# A Nanobody on a Helical Surface: Reading an Interface Change by Change

## The surface the binder covers

The binder covers a patch built from helix faces and the loops between them, on a DUF7660 domain-containing protein from Nonomuraea. The binder is a nanobody, a single antibody domain that reaches its target mainly through three loops, CDR1, CDR2 and CDR3. Structures and binding effects alike are computed here, not measured; they are plausible, but they remain predictions.

Target sequence: MNLYQQADQVVTRQDLARLIAAMAEAAESPESSNWENITLPQFLEALAAWTDGMDGYFRNQGMAEPEQPSWWLIAQMLTAATIYE

Starting binder sequence: QVQLQESGGGLVQPGGSLTLSCAASGYPIELLTTGWFRQAPGKENEGVAAIYGKAGVTTYADSVKGRFTISRDNAKDTVYLRMNSLKPEDTAIYYCASKLYVSVPPPGFDYWGQGTQVTVSS

The predicted pose of the binder on its target:
Amino acid sequence: MNLYQQADQVVTRQDLARLIAAMAEAAESPESSNWENITLPQFLEALAAWTDGMDGYFRNQGMAEPEQPSWWLIAQMLTAATIYE
Amino acid sequence: QVQLQESGGGLVQPGGSLTLSCAASGYPIELLTTGWFRQAPGKENEGVAAIYGKAGVTTYADSVKGRFTISRDNAKDTVYLRMNSLKPEDTAIYYCASKLYVSVPPPGFDYWGQGTQVTVSS
């Protein structure tokens, strides 16, 4: 299961913790990672930017952003930060 | 391949109610993000409501908040749009659409139904 499939299946805090652990393992693999943001500063900058601008992401899907935080939304933030520029 | 089939459209008076159904096949609805879109004559496609991922997180367009409710029955592989307090401006063809991976580009929904007409008129 890829990280993006796993993120969409996050429901509980424990699901989120498992996703983050899988992301940590993926970050160690030099040949299989499709991440664009591979240093800690790059990742945190992307995370901040996506989180701040997520309304634009949902609008590009044709939809409004979620009104309430959720473990699912945090999973989306984290996995988007791997590739967001 | 995901296939989607809408039903439940029709003619209704202002203030009335309708419930649209979107039956999915080829993939469990529980694992899809599903949304309702509408297109009125001469207007662009507008996202109305969505239900995201296994968690079932919902979103609504401002124009329908408090009047429309999206819901999902995983046992029947069906998503519903319950529409109350209908107005003439809700007249449109309503489309069900789905997406496998929300956070993965490109944006937009991947699978679309054929549409069902909703007409609100006295």

Residues are numbered sequentially along each chain, not by an antibody scheme.

On the target, one helix offers Y4, Q5, D8 and Q9, and another offers Y57, F58, N60 and Q61. W72 adds a broad aromatic face, and A80 and I83 a small greasy one. The loop from G62 to E67 runs along one edge. In the starting model, binder CDR2 covers W72, V11 and this loop, while CDR3 lies across the helices. Binder framework residues help too: G47 pairs backbone to backbone with target G62, and K65 forms a salt bridge with target E67. This starting design is the first reference.

## The CDR2 floor, facing M63 and W72

The first variant makes the change A50->Y at the base of CDR2. It ranks lower than the reference. A50 rests its small side chain against target M63. Y50 reaches further, touching M63 and A64 and hydrogen-bonding to the backbone of G62, and neighbouring Y52 gains contacts as well. In exchange, F37 leaves M63 and G47 loses its backbone pairing with G62. The likely reason is bulk: the larger ring seems to displace the framework from this edge. The reference stands.

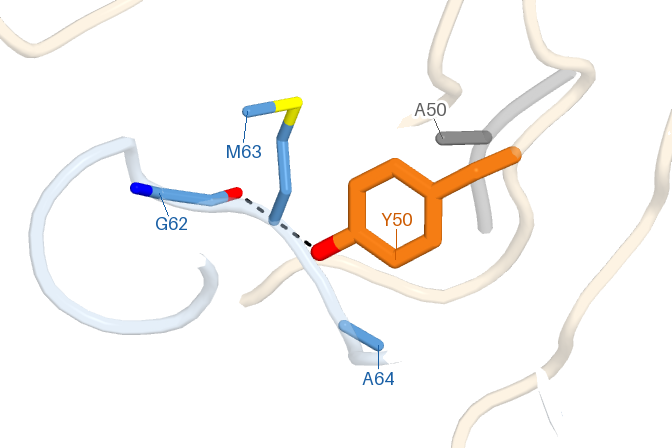
Binder A50->Y, with the old side chain gray, the new one orange and target residues G62, M63 and A64 blue. In every panel, a dashed line is a polar contact in that particular model; the text follows the consensus of the predictions, so the two can differ.

The next variant combines K54->Y and T59->I in CDR2 with Y101->K and V102->L in CDR3. Predicted affinity falls sharply, and the model finds no reliable placement for the altered residues. In the reference, K54 pairs with D8 through its backbone and covers Q9 and V11; T59 lies against A64, E65 and P66; Y101 touches Y4 and Q5; V102 covers W72 and hydrogen-bonds to Y57 and Q61 through its backbone. With four changes at once, the fault cannot be assigned. The reference is unchanged.

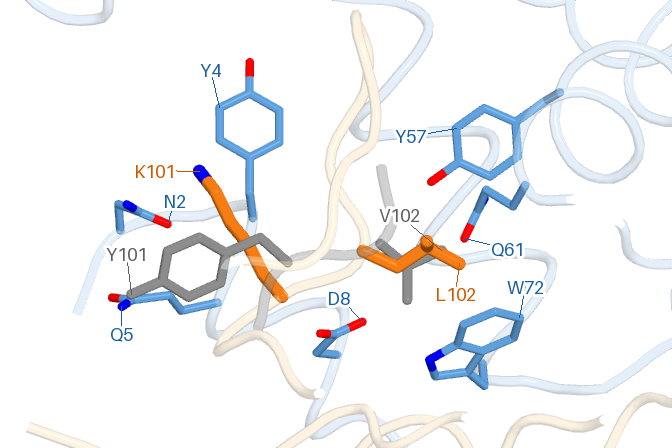
Binder Y101->K and V102->L, near target residues Y4, Q5, D8, Y57 and W72.

Another combination takes Y52->I, K54->E and V57->F in CDR2 with P107->T in CDR3. It ranks far lower, again without a trustworthy pose. Y52 had been sitting against F58 and W72, V57 against P66 and W72, and P107 against N60. One plausible contributor is K54->E, which puts a negative charge near the negative D8, but nothing here isolates it. The earlier reference is kept.

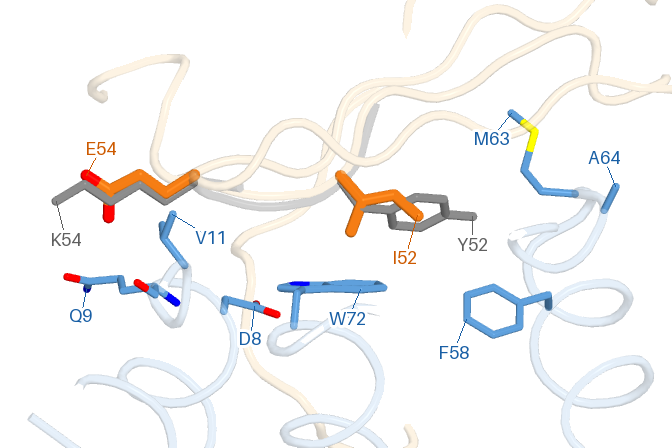
Binder Y52->I and K54->E, laid onto the earlier design's pose, near target residues D8, Q9, F58 and W72.

Y52->S tests the middle of CDR2 alone. The change is predicted to destabilize the complex severely, and no dependable pose remains. Y52 is the residue that lies against the aromatic side chains of F58 and W72. Serine is small and has no ring, so it probably cannot fill that space. The reference does not move.

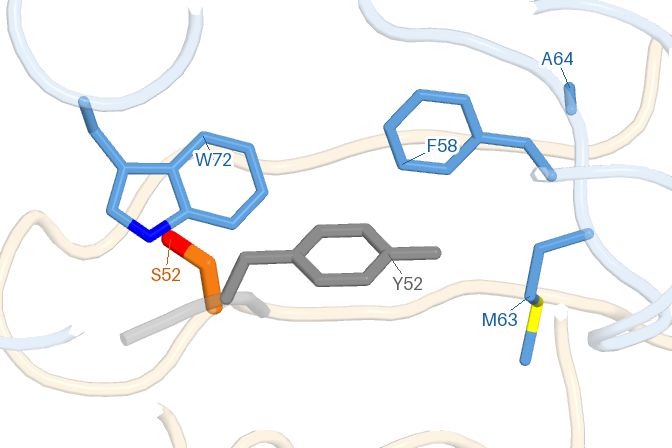
Binder Y52->S, laid onto the earlier design's pose, near target residues F58, M63, A64 and W72.

The same position is then given a long, charged side chain, Y52->R. Predicted affinity drops just as steeply, and the placement is lost once more. Arginine has the length that serine lacks, which suggests that size alone does not replace an aromatic ring against F58 and W72. The reference carries on as before.

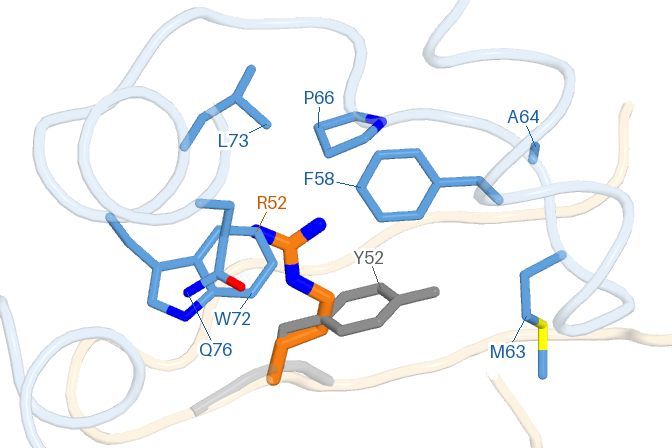
Binder Y52->R, laid onto the earlier design's pose, near target residues F58, P66, W72 and Q76.

## CDR3 along the first helix

A four-part variant joins A50->S in CDR2 to Y101->W, S103->R and P107->V in CDR3. It ranks far lower, with no pose to rely on. S103 had hydrogen-bonded to Q76 and T79, and Y101 had touched Y4 and Q5. Arginine is much larger than serine and may not fit where S103 sat, though the other three changes could matter equally. The reference remains in place.

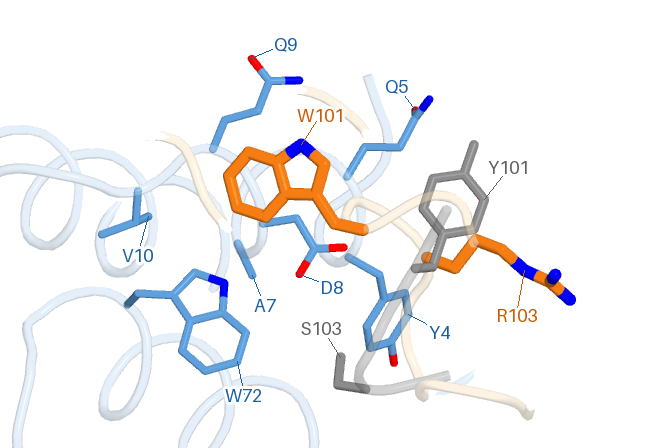
Binder Y101->W and S103->R, laid onto the earlier design's pose, near target residues Y4, Q5, D8 and W72.

Y101->S is made alone, early in CDR3. The variant ranks higher. Y101 lay against Y4 and Q5; S101 instead forms a hydrogen bond to D8, and V102 now touches Y57. There is a cost, since S103 loses its backbone hydrogen bond to Q76 and its hydrogen bond to T79. A small polar side chain appears to suit the acidic D8 better than a bulky ring does. The reference now carries S101.

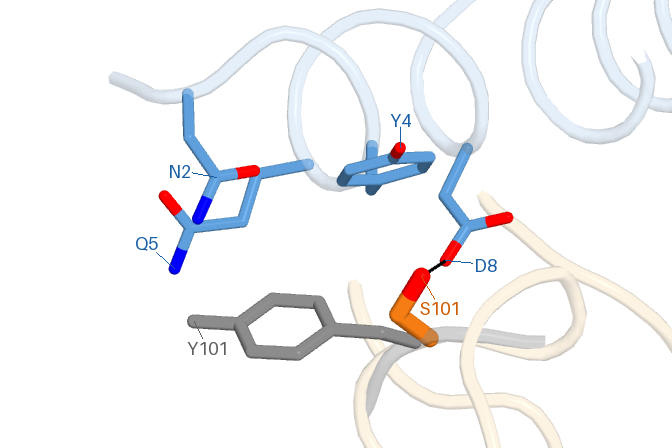
Binder Y101->S, near target residues N2, Y4, Q5 and D8.

## CDR2 beside V11

A55->Y enlarges a small CDR2 residue that touches V11 and W72. The variant ranks far lower, even though Y55 keeps both neighbours and adds S70. The contacts therefore do not explain the result. Crowding by the large ring is a reasonable suspicion, no more. The reference keeps A55.

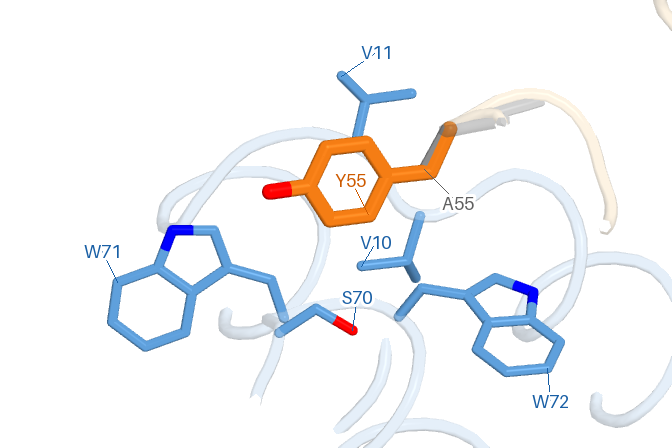
Binder A55->Y, near target residues V11, S70 and W72.

## Around D8: CDR3 and CDR1 together

The following variant combines K54->A in CDR2 with L100->K, V102->S and P106->F in CDR3. Together they are predicted to stabilize the complex. A54 keeps the backbone pairing with D8 and the contact with Q9, losing only V11. F106 gains W50 and Y57, which P106 never reached. S102 gives up V102's contacts with Y57 and W72 for a faint brush with N2, Y4 and Q5, while K100 has no lasting contact. Elsewhere, K99 hydrogen-bonds to Q61, but G108 loses its backbone hydrogen bond there. The new aromatic contact may help, yet the gain belongs to the set. All four changes join the reference.

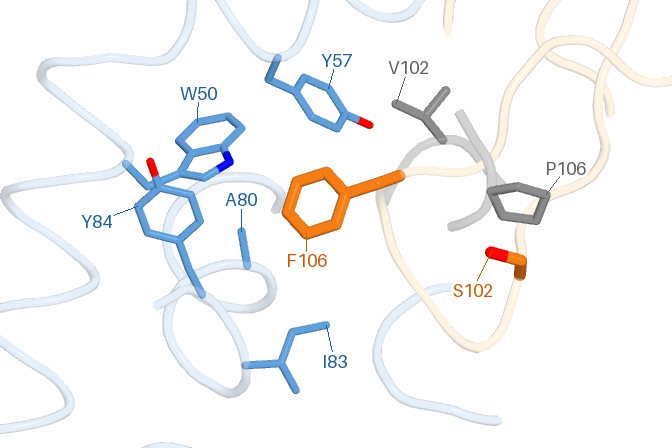
Binder V102->S and P106->F, with the old binder laid onto the new pose, near target residues W50, Y57 and I83.

In CDR1, T33->N alters a residue that only grazes D8. Predicted affinity rises. N33 hydrogen-bonds to D8, Y52 gains a hydrogen bond to Q61, S101 pairs backbone to backbone with Q5, and the backbone of S102 bonds to N2. K99 loses its hydrogen bond to Q61. Asparagine's polar amide plausibly suits the charged D8. N33 enters the reference.

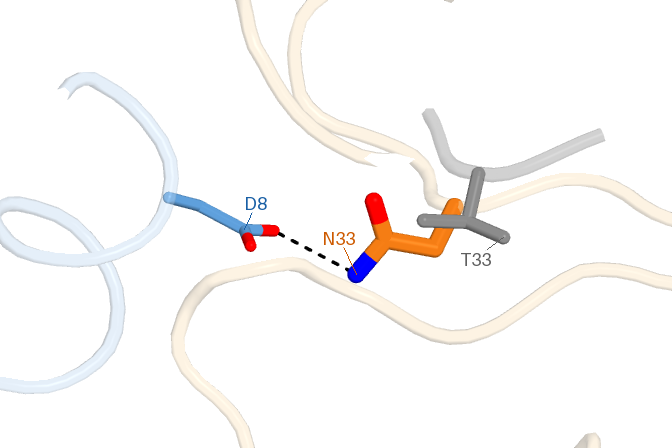
Binder T33->N, near target residue D8.

Four positions then change together: L31->F in CDR1, V57->M in CDR2, and S101->R and P105->H in CDR3. The variant ranks far lower. R101 forms a salt bridge with D8, but the backbone pairing with Q5 disappears, as do N33's hydrogen bond to D8 and S102's to N2. F31 loses L31's contact with Q5. M57 touches more of the target than V57 did, and H105 still meets Y4 and A80. Arginine's bulk may disturb the polar network around D8, but the variant cannot separate it from its companions. The reference holds.

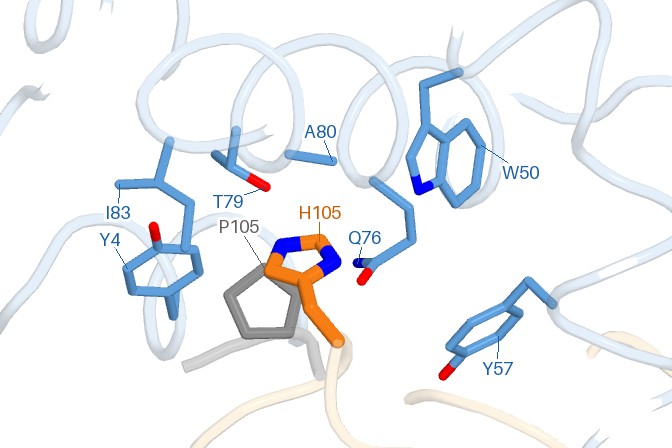
Binder P105->H, near target residues Y4, Y57, A80 and I83.

## The CDR2 turn and its neighbours

G53->K adds a long, positive side chain to the CDR2 turn, where G53 barely meets D8 and W72. Predicted affinity collapses, and no confident placement survives. Opposite charge near D8 is evidently not enough in the model; the turn probably lacks room for a side chain this long. Glycine stays in the reference.

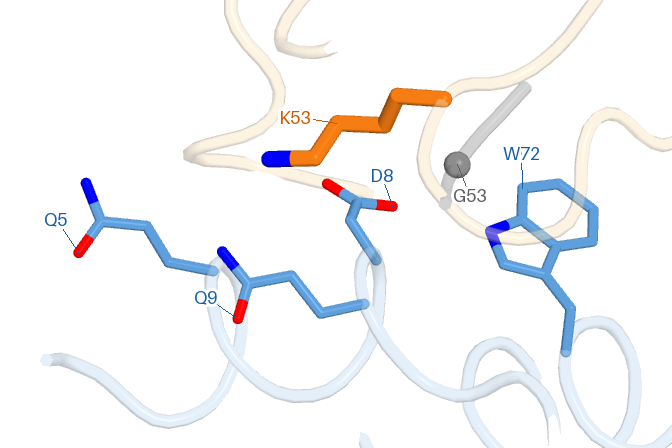
Binder G53->K, near target residues Q5, D8, Q9 and W72.

A broader variant sets Y52->W in CDR2 beside S102->Q, P107->L and F109->L in CDR3. It is predicted to destabilize the complex strongly. W52 still covers F58 and W72 and adds M63, but Y52's hydrogen bond to Q61 is gone. L107 and L109 only skim Q61, where P107 had met Y57 and N60, and F109 had met Q61 and M63. S101 also loses its contacts with Q5. The weaker leucine contacts may contribute, although the four effects remain entangled. The reference is retained.

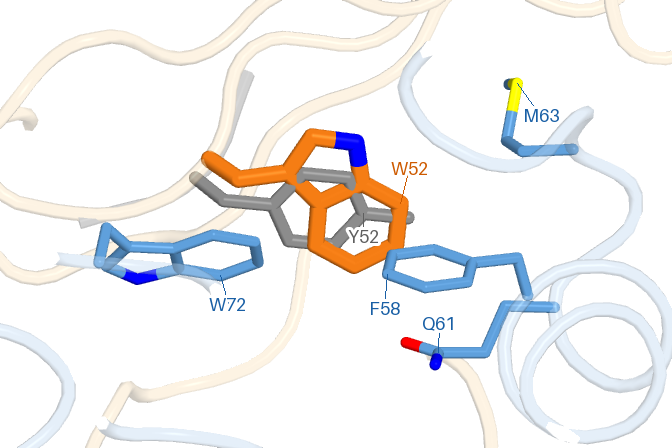
Binder Y52->W, near target residues F58, Q61, M63 and W72.

E30->L and L31->P in CDR1 are tried with V57->L in CDR2 and S101->I in CDR3. The variant ranks far lower. L57 holds on to P66 and W72, so its listed contacts show no loss. P31 no longer reaches Q5, and I101 keeps Q5 but loses its hydrogen bond to D8 and its backbone pairing. Isoleucine's nonpolar side chain cannot replace serine's polar contact, which may be part of the answer. The reference is untouched.

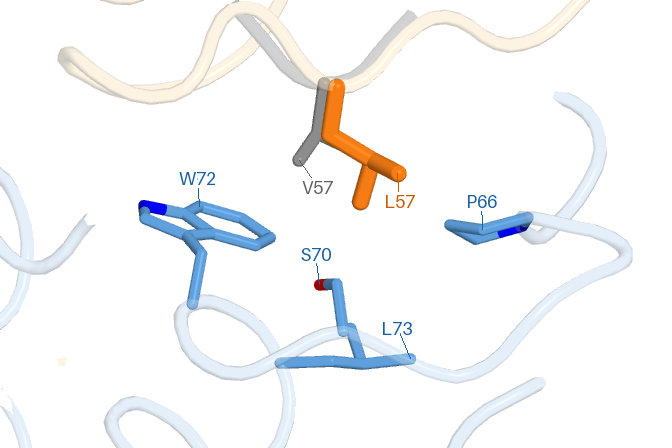
Binder V57->L, near target residues P66, S70, W72 and L73.

## The CDR2 edge and the CDR3 tip

T59->V changes the end of CDR2, beside the A64 to P66 loop. The variant ranks lower. T59 hydrogen-bonds to the backbone of A64; V59 cannot, though it touches M63, A64 and P66. G108 also loses its backbone hydrogen bond to Q61. Valine is close to threonine in size, so the missing hydroxyl is the likeliest reason. T59 remains in the reference.

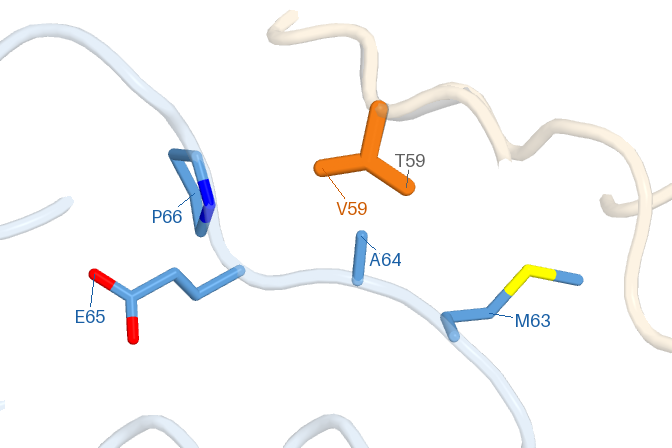
Binder T59->V, near target residues M63, A64, E65 and P66.

G35->S in CDR1, A50->F and A54->N in CDR2, and P107->L in CDR3 make up the next variant. It ranks far lower, and its pose is unreliable. A50 and G35 both sit near M63, A54 pairs with D8 through its backbone, and P107 touches Y57 and N60. A50->F again places a large ring at the CDR2 floor, a possible but unproven cause. The reference stays put.

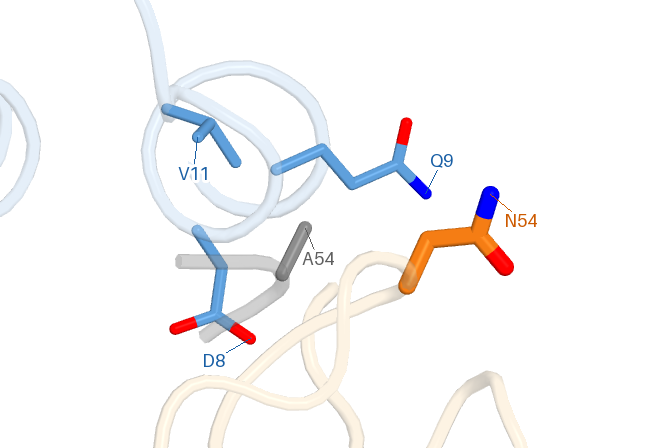
Binder A54->N, near target residues D8, Q9 and V11.

F106->A trims the ring near the tip of CDR3. Predicted affinity is essentially unchanged. In the current reference F106 only grazes Y57 and I83, and A106 makes similarly faint contact with Y57 and Q61. With so little contact to lose, a neutral result is unsurprising. F106 is kept.

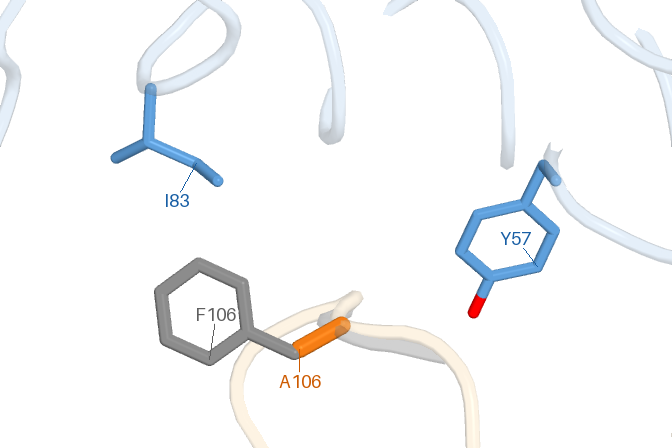
Binder F106->A, near target residues Y57 and I83.

The best design is therefore the reference carrying T33->N, K54->A, L100->K, Y101->S, V102->S and P106->F. It ranks far higher than the starting design, and its predicted interface is confident.

Final binder sequence: QVQLQESGGGLVQPGGSLTLSCAASGYPIELLNTGWFRQAPGKENEGVAAIYGAAGVTTYADSVKGRFTISRDNAKDTVYLRMNSLKPEDTAIYYCASKKSSSVPFPGFDYWGQGTQVTVSS

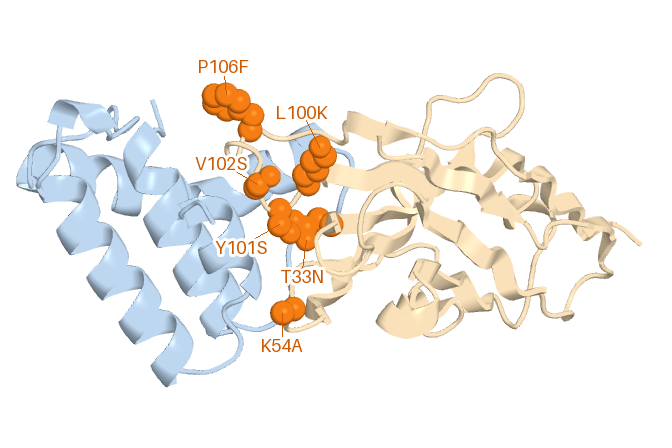
The whole final complex, with the target pale blue, the binder pale orange and the side chains that differ from the start shown as orange spheres.

## What this target wants from a binder

The predictions favor a tyrosine at binder position 52, against target F58 and W72. Serine and arginine each fail there alone; isoleucine and tryptophan appear only in poor combinations, so they are less clearly excluded.

Around that tyrosine, they favor compact residues: alanine at 50 and 55, and glycine at 53. Tyrosine at 50 or 55 and lysine at 53 each score worse alone. At the loop edge, T59 earns its place, apparently through its hydrogen bond to the backbone of A64.

Near D8, small or medium polar side chains do best, with serine at 101 and asparagine at 33 each supported by a single change. A salt bridge from arginine at 101 did not rescue its combination. At 54, the backbone pairing with D8 survives the switch to alanine, so a long side chain seems unnecessary there.

Some lessons stay open. K54->A, L100->K, V102->S and P106->F improved the design only as a set, and F106 later proves dispensable. V57, P107 and F109 make useful-looking contacts, but their replacements were tested only in combinations. What the predictions advise avoiding is bulk on the CDR2 floor and turn, and the loss of the ring at 52. They also suggest that added contacts alone are a poor guide, as A55->Y shows.